# Fitting a helical minibinder to a STAS domain

A cysteine lies in the middle of this binding site, on a helix with a hydrophobic patch to one side and charged residues to the other. The target is a STAS domain-containing protein from Streptosporangium, and the 71-residue binder meets it with helices 1 and 3. All structures and binding effects here come from computation, not experiment.

Target: MQVVQEPSSFEVNSTRGDDTLIILASGELAYQRTEEMRTEIDKAWQNPQPALMIIDVSSVVFCDATGLCELTRALQLSRSASVRLILTGAQGNLRHLLTITGLDRIFQTSPSTTEALKSA

Starting binder: MSRLEKAFKRMKELLDDLAKDVKDNPKLAEKIKEIQKTFDEFEKKPGKDEKEYNEFLLEILKDIREIMEEM

Modelled complex:
């Protein structure tokens, strides 16, 4: 069993409906936990490749440069495969980091996954 | 692997992947080479702490954003 419970809280899950893959991340998207997010995305990506990937970060309470790098990698992956990516629910320090890096200019964003699904 | 070393490795991997994506665009390829040079210069700097490392990585992300805007 590979349950990691030290020292930061983080969970990542994926669900799929039709051609849409939803990645739900919660807790601290930072060091130690970016491997879990990368692994979940890579696993879910292959079953089969989606037309739309939503990364819901509404429950992410902390992010650092490593977490931002993983989100940017997901964007690069989606562009290379012609898969649309929508980042939903960014708030707090994650939203601040997106603003100061200018990454908010290249991510398609939505206030919620519900709204993203209506617009997709 | 330390937090700093893993973050550095991750960013270098992202740059390498982007270099493959822009190999046929001389302007963007040159921008990536300049960023990679900045990585080499940062690696040589002694006494780096987590704050300096995080600030460097955030600056690199700004540069990557510029590349991706032009792709």
């Amino acid at each position: 069993m590979q349950v990691v419970q030290e020292p930061s809280s983080f969970e990542v899950n994926s669900t799929r409906g039709d051609d849409t893959l939803i990645i739900l991340a919660s807790g601290e998207l930072a060091y130690q936990r970016t491997e879990e997010m990368r692994t979940e995305i890579d696993k879910a990506w292959q079953n089969p490749q989606p037309a739309l990937m939503i990364i819901d970060v509404s429950s992410v309470v902390f992010c650092d440069a490593t977490g931002l790098c993983e989100l940017t990698r997901a964007l690069q992956l989606s562009r290379s495969a012609s898969v649309r990516l929508i980042l939903t629910g960014a708030q707090g320090n994650l939203r601040h980091l997106l603003t100061i890096t200018g990454l908010d200019r290249i991510f398609q964003t939505s206030p919620s996954t519900t709204e993203a699904l209506k617009s997709a | 692997m330390s937090r700093l070393e893993k973050a550095f490795k991750r960013m270098k991997e992202l740059l390498d992947d982007l270099a493959k994506d822009v190999k046929d665009n001389p302007k963007l390829a040159e921008k990536i080479k300049e960023i990679q040079k900045t990585f080499d210069e940062f690696e040589k700097k002694p006494g780096k702490d987590e704050k300096e490392y995080n600030e460097f990585l955030l600056e690199i992300l700004k540069d990557i954003r510029e590349i991706m805007e032009e792709m």

Every substitution is in the binder, and each mutant is compared with the parent, the best design so far.

## 1. Phe8Ile + Arg65Ala

Phe8 makes no lasting target contact. Arg65 hydrogen-bonds to the backbone of target Thr101 and lies against Gly102, Leu103 and Ile106, close to Arg105.

Predicted binding is stronger, and this mutant becomes the parent. Ala65 still touches target Gly102 and Leu103, while Ile8 stays off the interface. Relief of repulsion from target Arg105 may help, though Ile8 could also contribute.

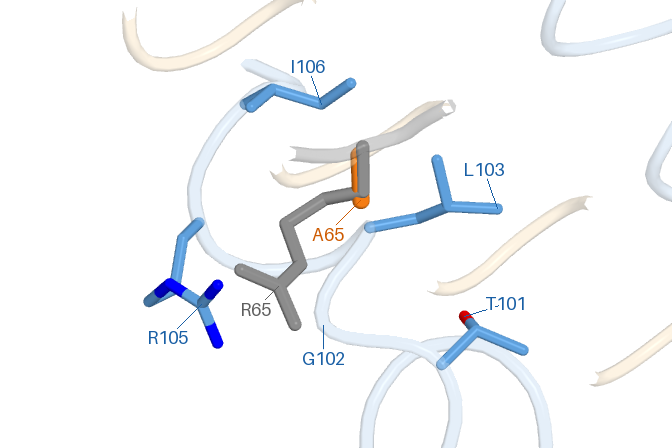
Arg65Ala near Thr101, Gly102, Leu103, Arg105 and Ile106, with the old side chain gray, the new orange and target residues blue. These views use one predicted model apiece and draw its polar contacts as dashes; the text counts only contacts that most of the models share.

## 2. Ser2Pro + Met71Gln

At the binder's ends, Ser2 has no stable contact and Met71 grazes target Arg79.

The score is essentially unchanged, so the parent stays. Gln71 hydrogen-bonds to target Arg79 and Pro2 brushes Tyr31, but such terminal contacts may be too mobile to matter.

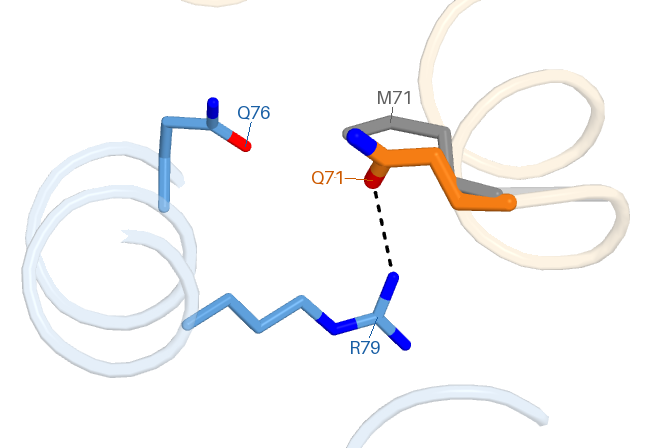
Met71Gln beside target Gln76 and Arg79.

## 3. Arg3Lys + Asn54Ala + Ile64Gln

Arg3 rests on target Tyr31, Asn54 hydrogen-bonds to the backbone of target Ala65, and Ile64 skims target Thr72.

This mutant is expected to be a much weaker binder. Lys3 keeps the tyrosine contact, but Ala54 loses the hydrogen bond. Gln64 bonds to target Gln76 while binder Asp21 releases Gln76 and Ser80, so the glutamine may disturb the local fit.

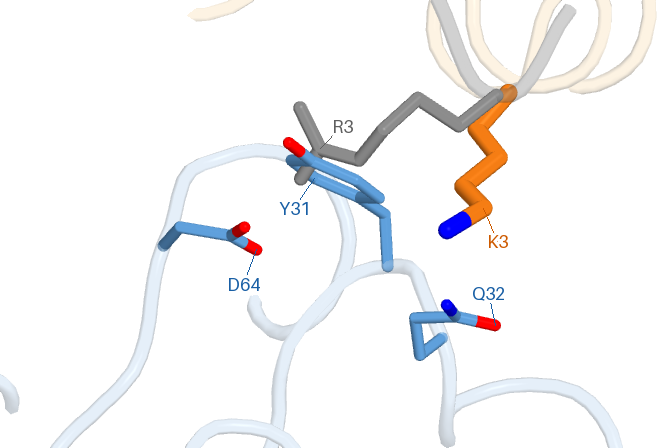
Arg3Lys with target Tyr31, Gln32 and Asp64.

## 4. Asp21Ser + Leu61Ser + Glu69Ser

Asp21 hydrogen-bonds to target Gln76 and Ser80, Leu61 covers target Ala65 and Leu68, and Glu69 pairs with target Arg105.

The three serines are predicted to destabilize the complex. Ser21 keeps only the Gln76 bond, the salt bridge disappears, and Ser61 touches target Thr101 instead. Uncovering the hydrophobic patch is a plausible cost.

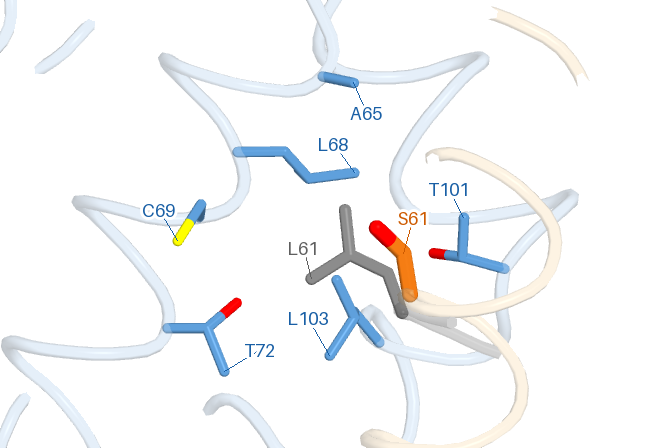
Leu61Ser among target Ala65, Leu68, Cys69 and Thr101.

## 5. Arg10Met + Leu58Ser + Glu69Met

Arg10 forms a salt bridge with target Glu35, near Arg38. Leu58 contacts target Ala65 and Leu97, and Glu69 pairs with target Arg105.

Predicted binding is weaker. Met10 lies against target Thr66, Cys69 and Glu70, and Met69 stays by Arg105, but neither can form a salt bridge. Ser58 leaves the interface, so lost hydrophobic packing may share the blame.

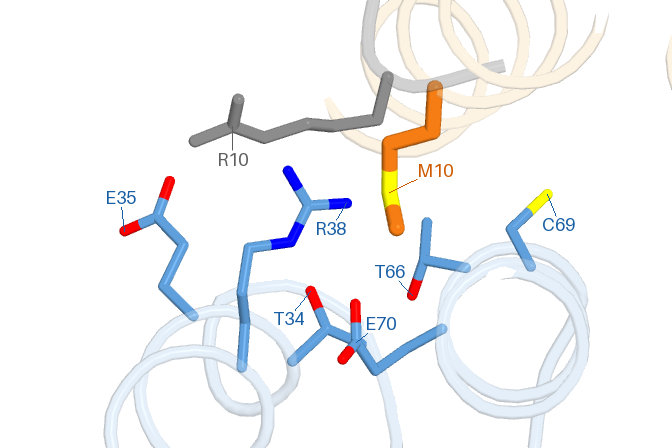
Arg10Met near target Glu35, Thr66, Cys69 and Glu70.

## 6. Ala7Val + Arg10Ile + Glu69Arg

Ala7 just reaches target Thr66, while Arg10 and Glu69 pair with target Glu35 and Arg105 respectively.

By the score, the mutant is far inferior. Val7 meets target Thr66 and Ile10 meets Cys69, while Arg69 puts a positive charge beside Arg105. Both salt bridges are gone, and two β-branched residues may also strain helix 1.

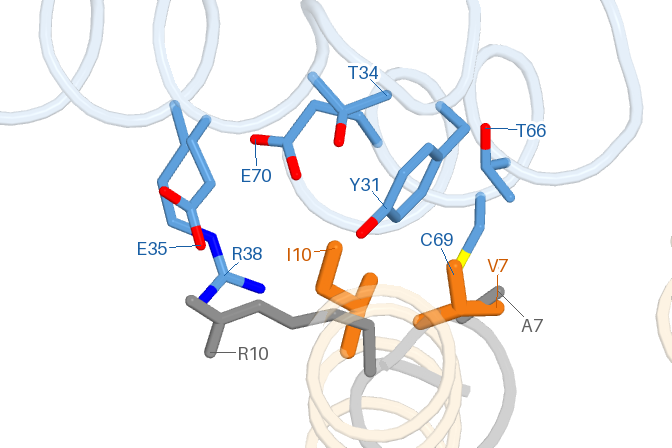
Arg10Ile and Ala7Val near target Glu35, Thr66 and Cys69.

## 7. Leu61Asn + Lys62Ile

In helix 3, Leu61 sits on target Ala65 and Leu68, and Lys62 on target Thr101.

The pair is predicted to destabilize the complex severely. Ile62 keeps the threonine contact. Asn61 still touches target Leu68 and hydrogen-bonds to Thr72, but one bond probably cannot repay burying an amide on a nonpolar surface.

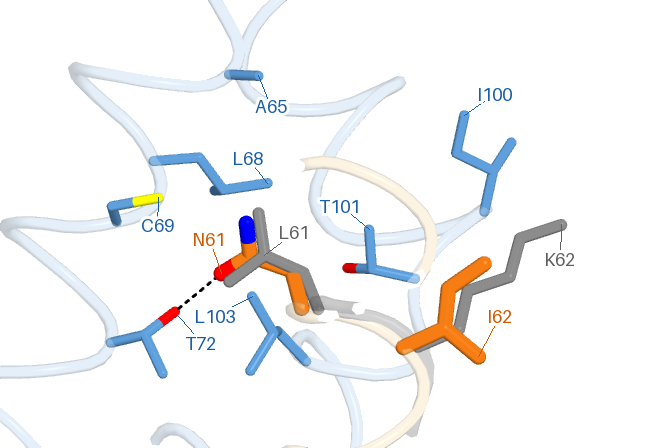
Leu61Asn and Lys62Ile near target Ala65, Leu68, Thr72 and Thr101.

## 8. Leu57Lys + Lys62His + Met68Ser

Leu57 touches target Ala65 and Lys62 touches Thr101. Met68 spans target Leu75, Gln76, Arg79 and Ile106.

Predicted binding is much weaker. Lys57 and His62 keep their partners, but Ser68 retains only target Ile106 and a backbone hydrogen bond to Arg79. The space methionine vacates is a likely cause, as is the new charge beside target Ala65.

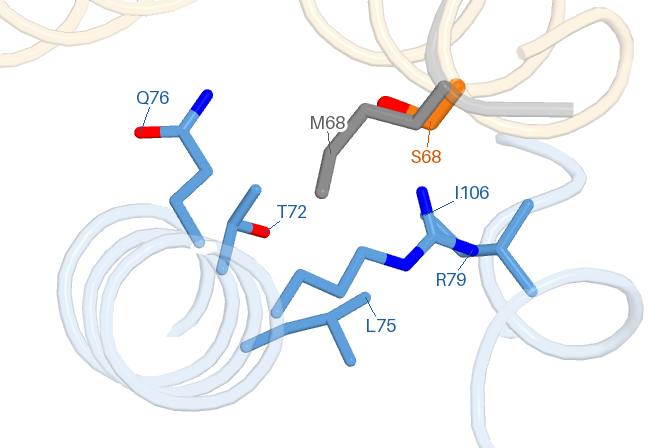
Met68Ser among target Leu75, Gln76, Arg79 and Ile106.

## 9. Arg3Met + Asp21Tyr + Lys62Phe

Arg3 leans on target Tyr31, Asp21 bonds to target Gln76 and Ser80, and Lys62 contacts target Thr101.

Predicted binding hardly moves, and the parent is retained. Met3 contacts target Tyr31 and Gln32, Tyr21 lies on Ser80, and Phe62 stays on Thr101. Binder Asp17 now bonds to target Gln76, perhaps compensating for Asp21.

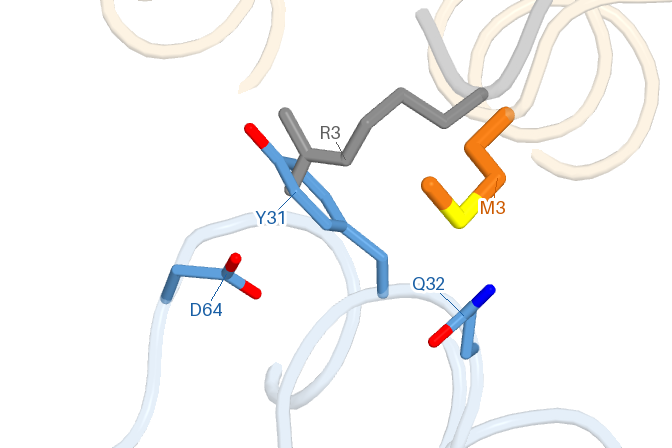
Arg3Met beside target Tyr31, Gln32 and Asp64.

## 10. Leu18Met + Glu69Lys

Leu18 rests against target Gln76, and Glu69 is salt-bridged to target Arg105.

The mutant is expected to bind about as well as the parent, which stays. Met18 keeps its contact, and Lys69 touches target Ile106 despite the like charge of Arg105. That salt bridge appears dispensable, so it is unlikely to explain the earlier losses alone.

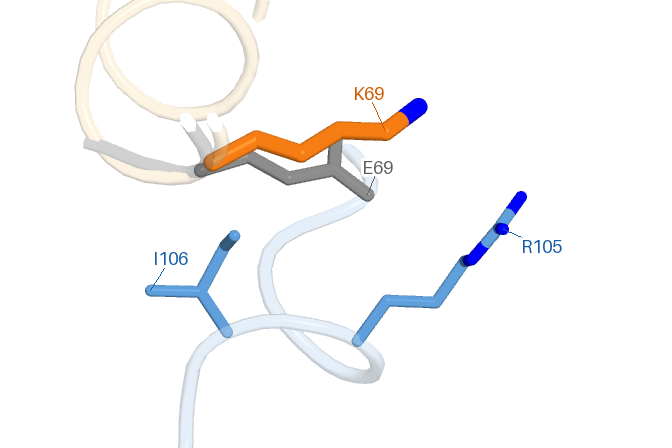
Glu69Lys next to target Arg105 and Ile106.

## 11. Asp17Ile + Leu61Phe + Met71Gln

Asp17 and Met71 only graze target Gln76 and Arg79 respectively, while Leu61 covers target Ala65 and Leu68.

Together these are predicted to stabilize the complex, giving a new parent. Ile17 lies on target Arg73 and Leu77, Phe61 extends its coverage to Cys69 and Thr101, and Gln71 bonds to Gln76 and Arg79. Binder Arg3 also gains a salt bridge to target Asp64. Since Met71Gln brought no gain in mutant 2, added hydrophobic packing at 17, 61 or both is the likelier explanation.

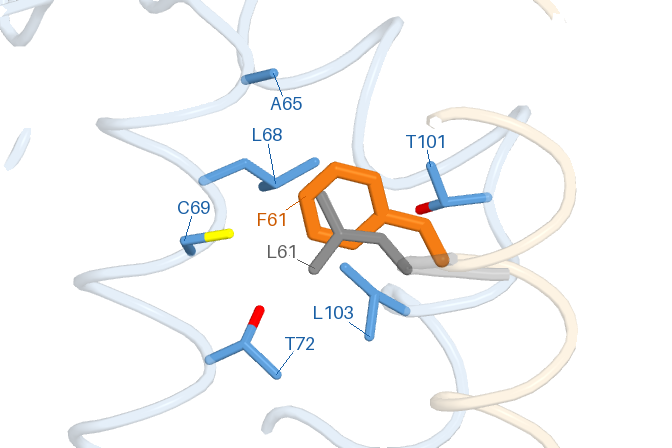
Leu61Phe among target Ala65, Leu68, Cys69 and Thr101.

## 12. Leu18Met + Ala65Leu

Leu18 contacts target Gln76, and binder Ala65 sits over target Gly102 and Leu103.

The score is about level, so neither substitution is kept. Met18 holds its contact and Leu65 reaches target Ile106, but binder Lys62 leaves target Thr101. There seems to be room for leucine at 65, with little to gain.

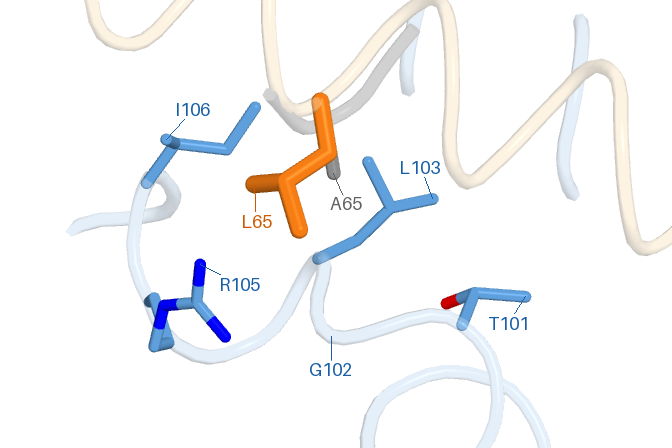
Ala65Leu near target Gly102, Leu103 and Ile106.

## 13. Arg10His + Leu58His

In this parent, Arg10 pairs with target Glu35 and Glu70, and Leu58 lies on target Ile100 and Thr101.

Predicted binding is similar, leaving the parent in place. His10 hydrogen-bonds to target Glu70 and touches Thr66 and Cys69. His58 keeps the leucine's contacts and bonds to the backbone of target Ile100. Both positions apparently accept a polar ring that still packs.

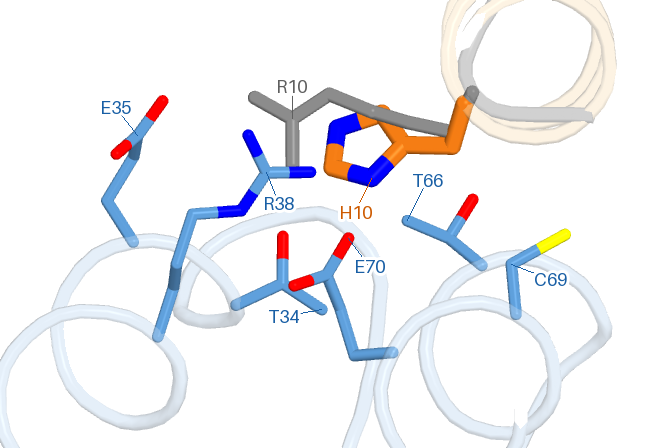
Arg10His near target Glu35, Thr66, Cys69 and Glu70.

## 14. Arg3Asn + Leu14Arg + Asp21Glu

Arg3 contacts target Tyr31 and Asp64, Leu14 nestles against target Thr72 and Arg73, and Asp21 bonds to target Gln76 and Ser80.

A far weaker binder is expected. Asn3 loses the salt bridge and Glu21 both hydrogen bonds. Arg14 bonds to target Gln76 but gives up Thr72 and brings a positive charge against Arg73, probably a poor exchange.

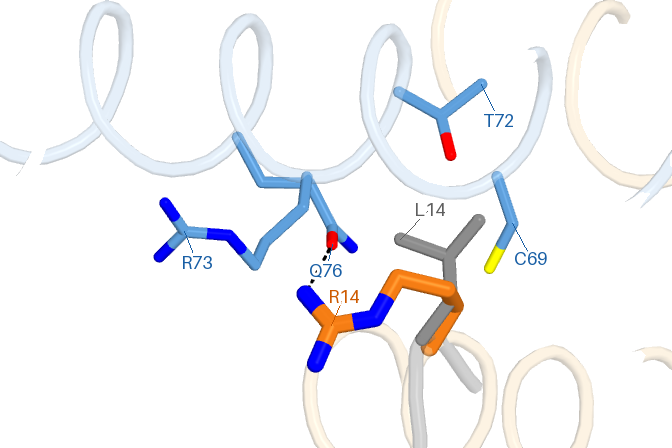
Leu14Arg among target Cys69, Thr72, Arg73 and Gln76.

## 15. Arg3Ser + Arg10His + Leu14Ser

Arg3 pairs with target Asp64, Arg10 with Glu35 and Glu70, and Leu14 packs against target Thr72 and Arg73.

This mutant is markedly inferior by the score. The salt bridges go, His10 touches only target Cys69, and Ser14 trades its packing for bonds to target Gln76. Arg10His was tolerated in mutant 13, so suspicion falls on Leu14Ser, though Arg3Ser may contribute.

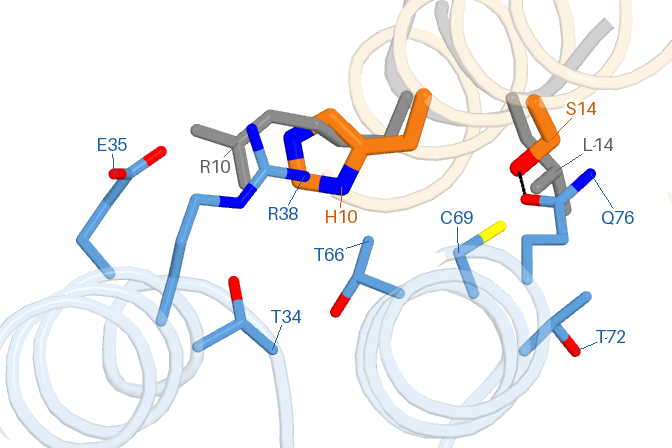
Arg10His and Leu14Ser near target Glu35, Cys69, Thr72 and Gln76.

## 16. Ser2Asp + Ile17Met

Ser2 brushes target Tyr31, and Ile17 lies on target Arg73 and Leu77.

No appreciable change in stability is predicted, and the parent stands. Asp2 settles against target Tyr31, while Met17 keeps the isoleucine's contacts and adds Gln76. Either hydrophobic side chain seems to serve at 17.

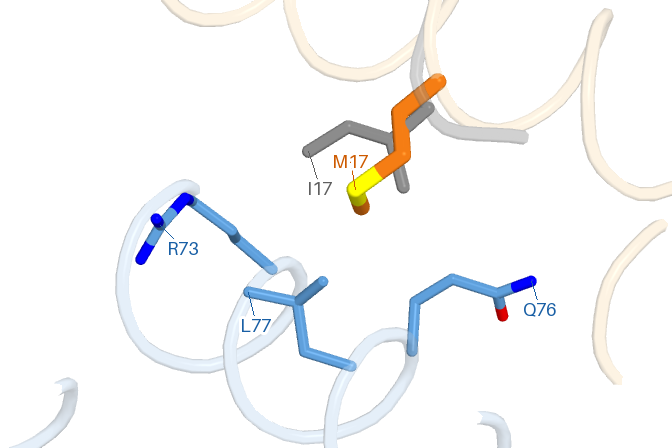
Ile17Met beside target Arg73, Gln76 and Leu77.

## What this target wants

The best design is mutant 11, carrying Phe8Ile + Asp17Ile + Leu61Phe + Arg65Ala + Met71Gln. Its interface is confidently modelled, and its predicted binding is far stronger than the starting binder's.

Final binder: MSRLEKAIKRMKELLDILAKDVKDNPKLAEKIKEIQKTFDEFEKKPGKDEKEYNEFLLEIFKDIAEIMEEQ

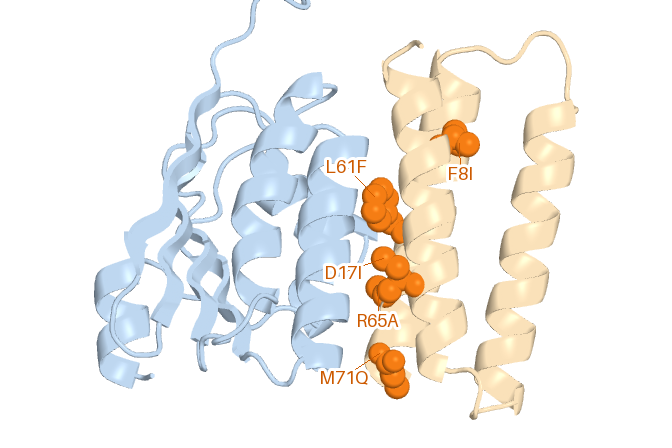
The final complex, with the target pale blue, the binder pale orange and substituted side chains as orange spheres.

Because substitutions came in groups, individual roles remain inferences. The predictions favor a hydrophobic core along the target helix bearing Cys69: phenylalanine at binder position 61 over target Ala65 and Leu68, leucine at 14 against Thr72 and Arg73, isoleucine or methionine at 17 by Leu77, and methionine at 68 between Leu75 and Ile106.

Around this core, they favor alanine or leucine at binder position 65, near target Arg105, and arginine or histidine at 10, facing the target's glutamates. Positions 2, 18, 21, 62 and 69 tolerate some variation. The main thing to avoid is a small polar or charged side chain at 14, 61 or 68: every mutant with a polar replacement there is predicted to bind more weakly, even when it gains a hydrogen bond.